Editing a minibinder against a Corynebacterium barstar domain protein

The target is a barstar (barnase inhibitor) domain-containing protein from Corynebacterium.

Target sequence: MIITTPVREPRDLYDALARATYRAGRPAPRNLDGMADLIKEFGVSRVLCAHWRLPDSDDARVRAVLADLGVELQL

Starting minibinder: SNEAKLEEYKDMYDGALDQIMLIMEMKRMLEEEGEEESEGGRKFMKGLMEEYEKNLERMERLRRKMEEVAAAL

In silico complex, binder last:
């Protein structure tokens, strides 16, 4: 999964993942649980992000969820 | 309904196609900058090509699903 738009808060990540998968057919995820559901449904195994700019606390929480799901984050 | 399923599959197909277009653009930028010659750039390029193949496979599966739904109408 490729993300070229800046990720400054978790919502930016959720919107980008929705845009890359089901697009306008459903609302984007609103929390980490919704993100996890999207990842499982679409078999996301890798996220490549050009501009990863999360604050440290958000970064830690997001990375923990990605790691738990076996998703590789490449910056 | 079958019409709703078809629209959902079309949206998913467009998402995968957009991913391929982004991958190809990113690949071009890396090649123009010469980044593919470094170890980090080669690893990143490998990741891009793996995502490219995954999106092609998704598009093919979605095409087959759309054909099945269309045939059921």
């Amino acid at each position: 999964m490729i993300i070229t738009t800046p990720v400054r808060e978790p919502r930016d990540l959720y919107d980008a993942l929705a845009r890359a998968t089901y697009r306008a057919g459903r609302p984007a995820p609103r929390n980490l649980d919704g993100m996890a559901d999207l990842i499982k449904e679409f078999g996301v195994s890798r996220v490549l992000c050009a501009h990863w700019r999360l604050p440290d606390s958000d970064d830690a929480r997001v990375r923990a969820v990605l790691a738990d799901l076996g998703v590789e984050l490449q910056l | 309904s079958n019409e709703a399923k078809l629209e959902e599959y079309k949206d998913m197909y467009d998402g995968a196609l957009d991913q391929i277009m982004l991958i190809m653009e990113m690949k071009r930028m890396l090649e123009e900058e010469g980044e593919e010659e470094s170890e980090g750039g080669r690893k990143f390029m490998k990741g891009l090509m793996e995502e490219y193949e995954k999106n092609l496979e998704r598009m093919e599966r979605l095409r087959r699903k759309m054909e099945e739904v269309a045939a059921a109408l």

Every structure and binding outcome described here is a computed prediction, not a measurement.

The first candidate made the edit M12V in the binder's first helix, and predicted affinity held about level. Methionine had rested against the target's F42, while valine touched T21 and Y22 as well. The wider contact brought no advantage, so the starting design remained the baseline for further edits.

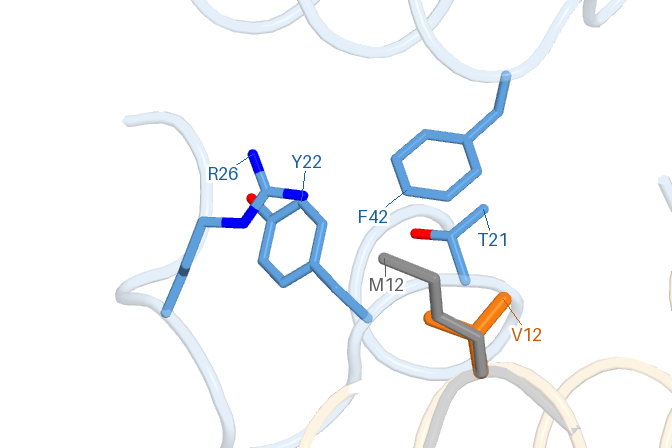
M12V beside target T21, Y22, R26 and F42, with the old side chain in gray, the new one in orange and target residues in blue. Here and below, any dashes link polar atoms that lie close in one sampled model; the text follows the consensus of the predictions, so the two can differ.

G15A, a turn further along, made the binder more likely to bind, by the model. Glycine had only grazed the target here, whereas alanine's methyl group settled against target A20, T21 and R23. It probably filled a small gap, and alanine also favors a helix more than glycine does. This candidate became the baseline.

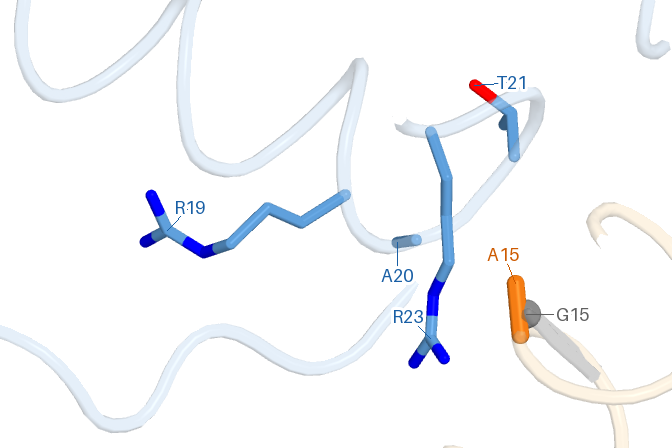
G15A with target R19, A20, T21 and R23.

With K43V, in the second helix, predicted affinity stayed much the same. Lysine had merely brushed the target's E72, and valine made no lasting contact, so little seems to have been at stake. The edit was not kept.

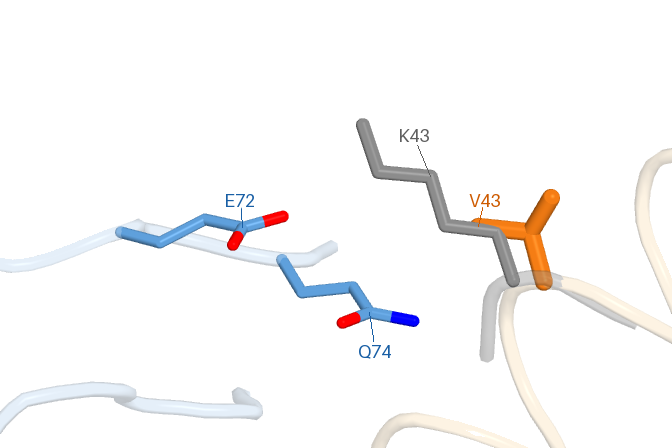
K43V with target E72 and Q74.

The next candidate combined E8K, D14F and L22K, and predicted affinity decreased. E8K removed a salt bridge to target R26, and L22K kept contact with target T4 but lost I2. F14 made a backbone hydrogen bond to target R23, while the binder's D18 lost its salt bridge to that arginine. The broken charge pairs are plausible causes, though no single edit can be blamed. All three were dropped.

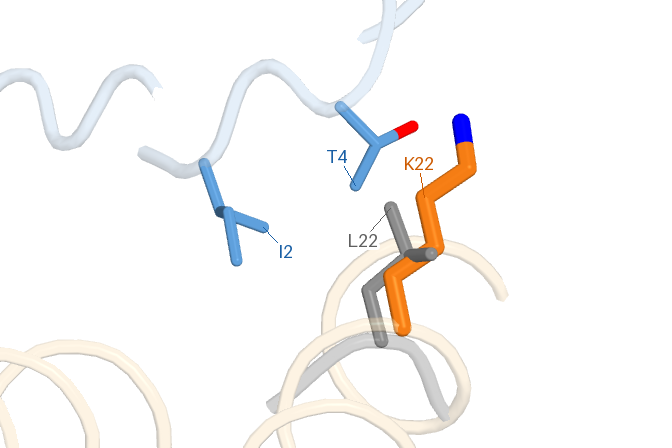
L22K with target I2 and T4.

A15E left the binder far less likely to bind, by the model, which could no longer place it on the target with confidence. Alanine had fitted closely against target A20, T21 and R23, and a longer, charged side chain probably could not be accommodated there. Alanine stayed.

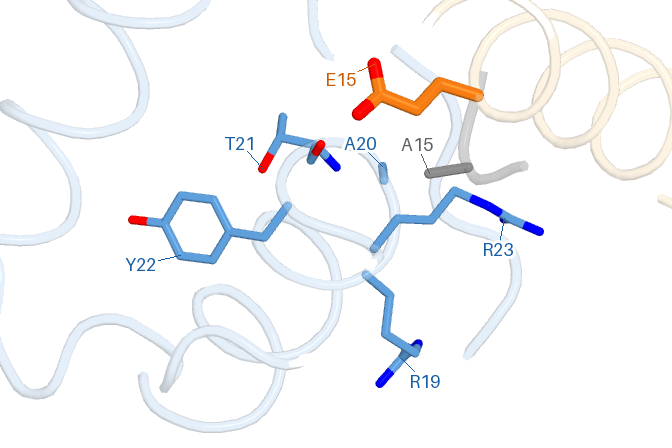
A15E with target R19, A20, T21, Y22 and R23.

For E51L, in the second helix, the model saw no real change in the likelihood of binding. Glutamate had hydrogen-bonded to the backbone of target M1 and lain against R46. Leucine gave up the bond but touched both I2 and R46, apparently an even trade. The baseline kept its glutamate.

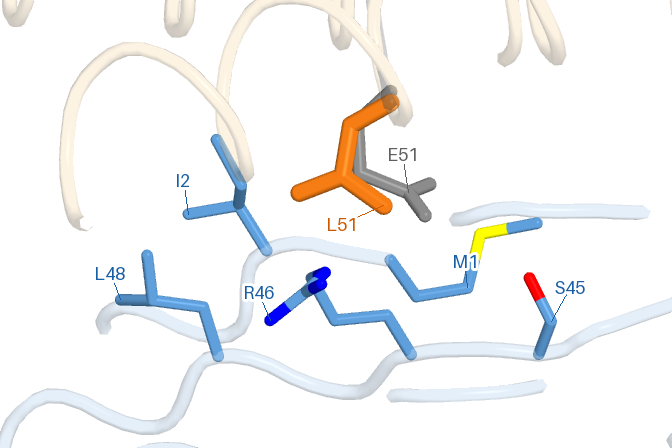
E51L with target M1, I2, S45, R46 and L48.

F44W produced a large increase in predicted affinity. Phenylalanine had leaned on target L48, but tryptophan spread over L48, C49, A50 and L75 and hydrogen-bonded to the backbone of L75. Its larger ring system carries an NH donor that phenylalanine lacks, which likely suits a hydrophobic patch with exposed backbone at its edge. The binder's K43 also gained a backbone hydrogen bond with target Q74, although its L22 lost contact with I2 and T4. The edit joined the baseline.

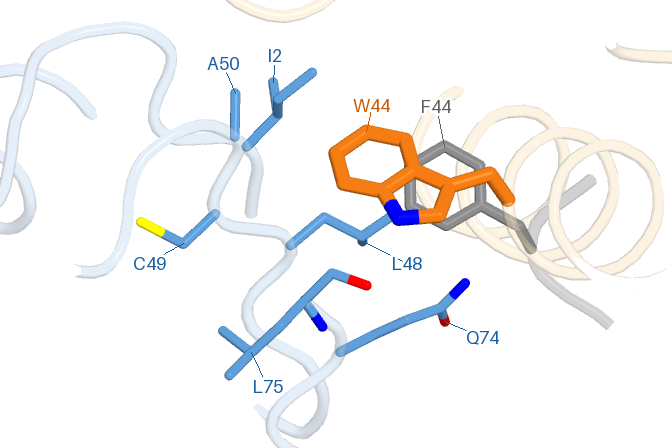
F44W with target I2, L48, C49, A50, Q74 and L75.

Predicted affinity decreased sharply with A15D. As with glutamate, the model found no convincing arrangement for the complex. Even this shorter acid failed to replace alanine's contacts, despite the nearby target R23, which suggests that the site has little room for a charged group. The edit was discarded.

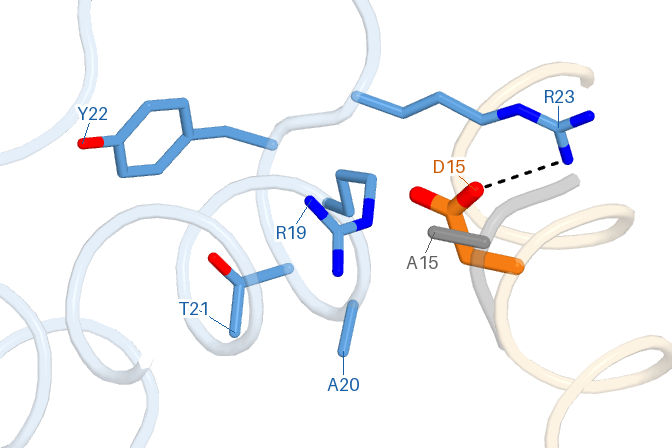
A15D with target R19, A20, T21, Y22 and R23.

By the model, D18R made the first-helix variant much less likely to bind. Aspartate had formed a salt bridge with target R23, and arginine offered only a hydrogen bond to the backbone of R19. The binder's A15 also lost contact with target A20 and R23, and its M12 with Y22. A positive charge facing these arginines probably pushed this stretch of helix away. The baseline was unchanged.

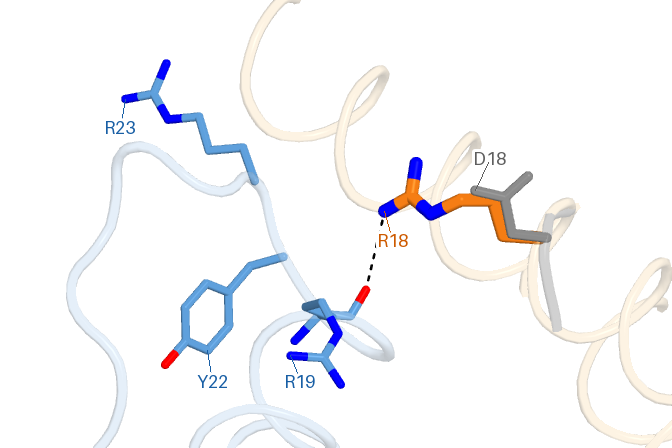
D18R with target R19, Y22 and R23.

A15P brought a steep decrease in predicted affinity. Proline touched the same target residues as alanine, A20, T21 and R23, but the binder's E8 lost its salt bridge to R26 and its M12 lost Y22. Proline cannot donate a helical backbone hydrogen bond, so it may have distorted the helix that positions those neighbors. It was not adopted.

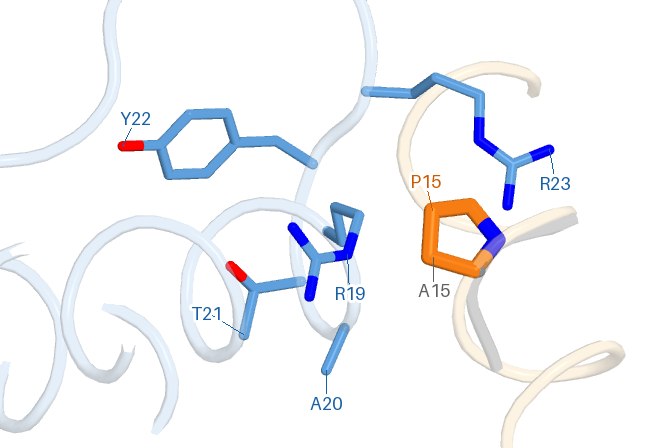
A15P with target R19, A20, T21, Y22 and R23.

When D18E and G40R were made together, predicted affinity increased. Glutamate kept the negative charge and, with its longer reach, formed salt bridges to target R19 as well as R23. Near the start of the second helix, where glycine had made no stable contact, arginine hydrogen-bonded to the backbone of target L75. Either edit or both could account for the gain, and both were carried forward.

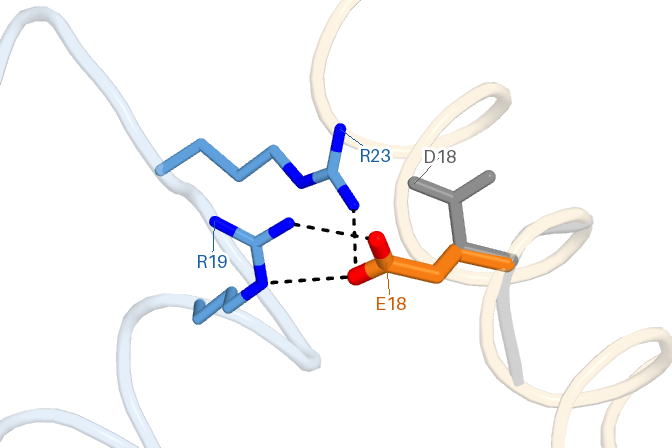
D18E with target R19 and R23.

The pair D14Y and A15Y made binding far less likely, by the model. Y14 lay against target R23, which aspartate had hardly reached. Y15 left alanine's contacts with A20 and R23 and met target M1, T21 and F42, while the binder's E18 lost its salt bridge to R19. A ring too bulky for alanine's niche may have shifted the binder, though the effect of D14Y cannot be separated out. Neither edit was kept.

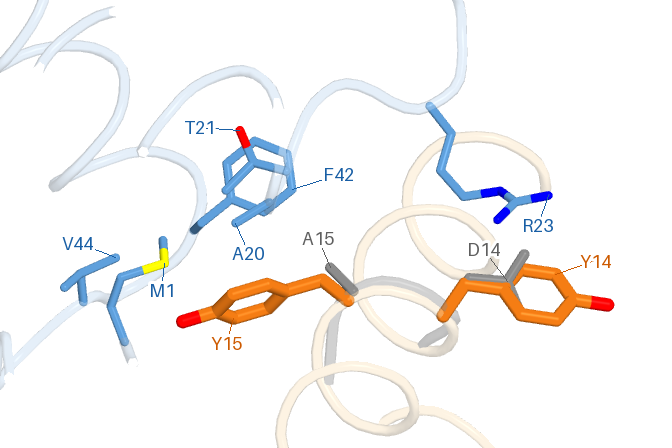
A15Y and D14Y, with the old binder laid onto the new pose, beside target M1, A20, T21, R23, F42 and V44.

R28A with Y52K left predicted affinity essentially where it was. Neither position, one in each helix, engaged the target before or after, which probably explains the indifference. The baseline stood.

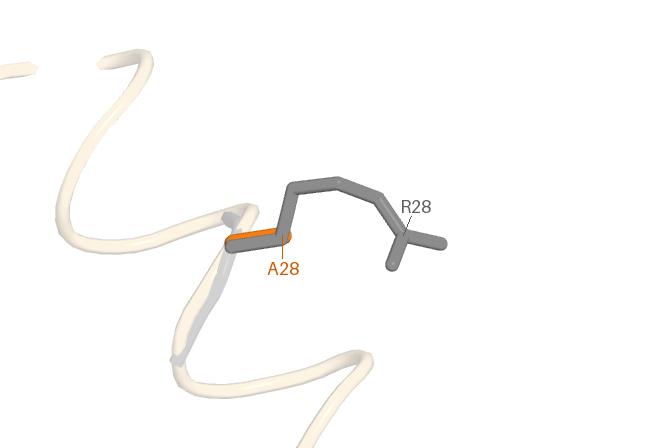
R28A, with no target residue close enough to be drawn.

Another candidate carried I20V, M24E and S38T and was about as likely to bind as the baseline, by the model. The first two sat in the first helix and the third in the connecting loop, all without persistent target contact in either form. The binder's L22 lost touch with target T4, at no evident cost. These edits were set aside.

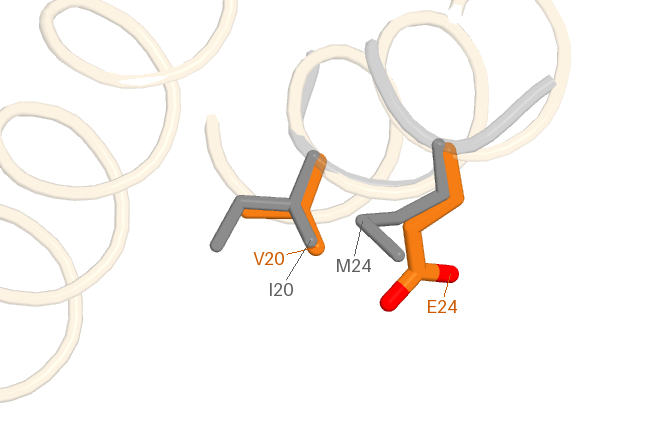
I20V and M24E, with no target residue close enough to be drawn.

D11N, M26Y and G47A together increased predicted affinity. N11, like the aspartate before it, only skimmed the target around Y22, R23 and A24. Y26 kept methionine's contact with target I2 and extended to A50, while A47 sat against target R46 and L48, which glycine had scarcely touched. The binder's W44 also gained I2 and Q74, though its E51 lost some packing. A fuller fit around the target's strands is a reasonable explanation, but no edit was tested alone. All three entered the baseline.

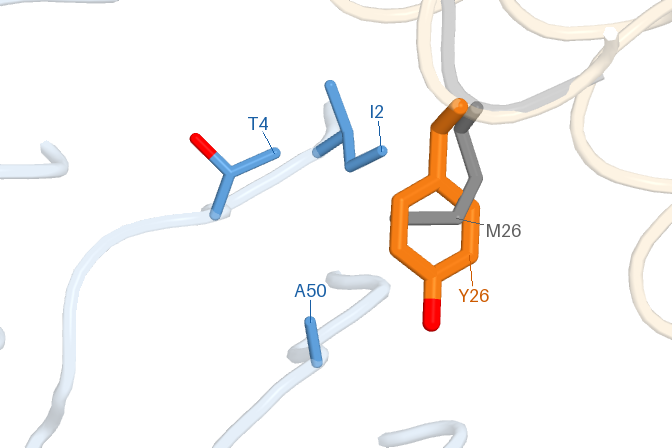
M26Y with target I2, T4 and A50.

Combining M12Q with I20V and M24E made no clear difference to predicted affinity. Glutamine held on to target F42 but lost methionine's contact with Y22, and the other two positions again stayed clear of the target. Taken with the earlier valine, this suggests that position 12 is fairly tolerant. The edits were not retained.

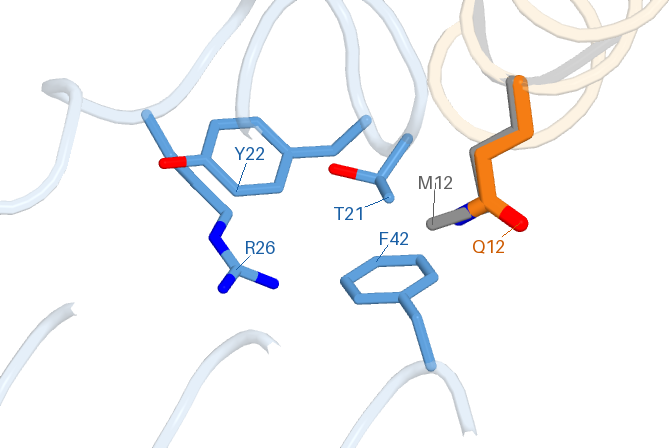
M12Q with target T21, Y22, R26 and F42.

With E25A, in the first helix, the modelled likelihood of binding was little changed. Neither glutamate nor alanine had a sustained contact with the target, and small shifts elsewhere made no apparent difference. The baseline was kept.

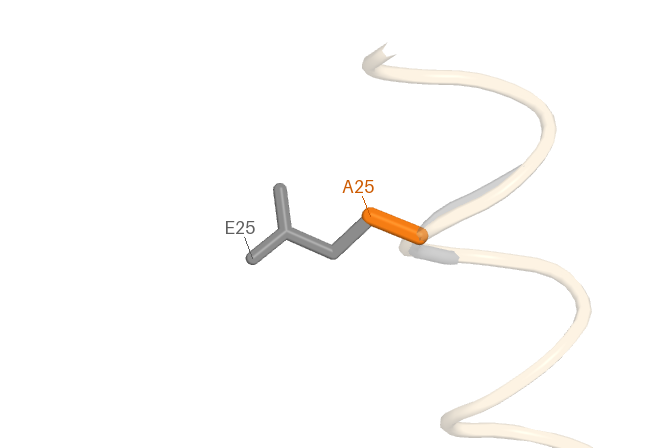
E25A, with no target residue close enough to be drawn.

The best design therefore carried G15A, F44W, D18E, G40R, D11N, M26Y and G47A. By the model it was far more likely to bind than the starting design, and its interface was predicted with confidence.

Final minibinder: SNEAKLEEYKNMYDAALEQIMLIMEYKRMLEEEGEEESERGRKWMKALMEEYEKNLERMERLRRKMEEVAAAL

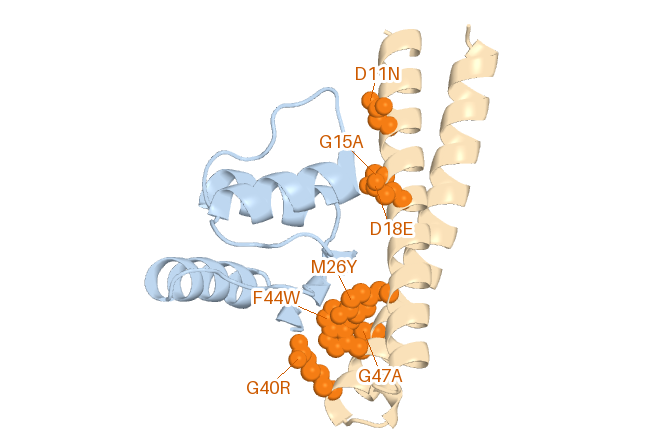
The whole final complex, with the target in pale blue, the binder in pale orange and side chains that differ from the start as orange spheres.

For this target, the predictions favor a tryptophan at binder position 44, covering the target's I2, L48, C49 and A50 and bonding to the backbone of L75. They favor alanine at binder position 15, against target A20, T21 and R23, and acidic side chains facing the target's arginines: E18 toward R19 and R23, E8 toward R26, and E50 and E51 toward R46. The binder's Q19 and I23 also met the target near I2 but were never varied. Its Y26, R40 and A47 added contacts, although each was supported only as part of a group.

The predictions argue against acids, proline and probably bulky rings at binder position 15, and against a positive charge at 18 and possibly at 8. Binder positions 12, 43 and 51 tolerated the replacements tried, and edits away from the interface left predicted affinity about the same.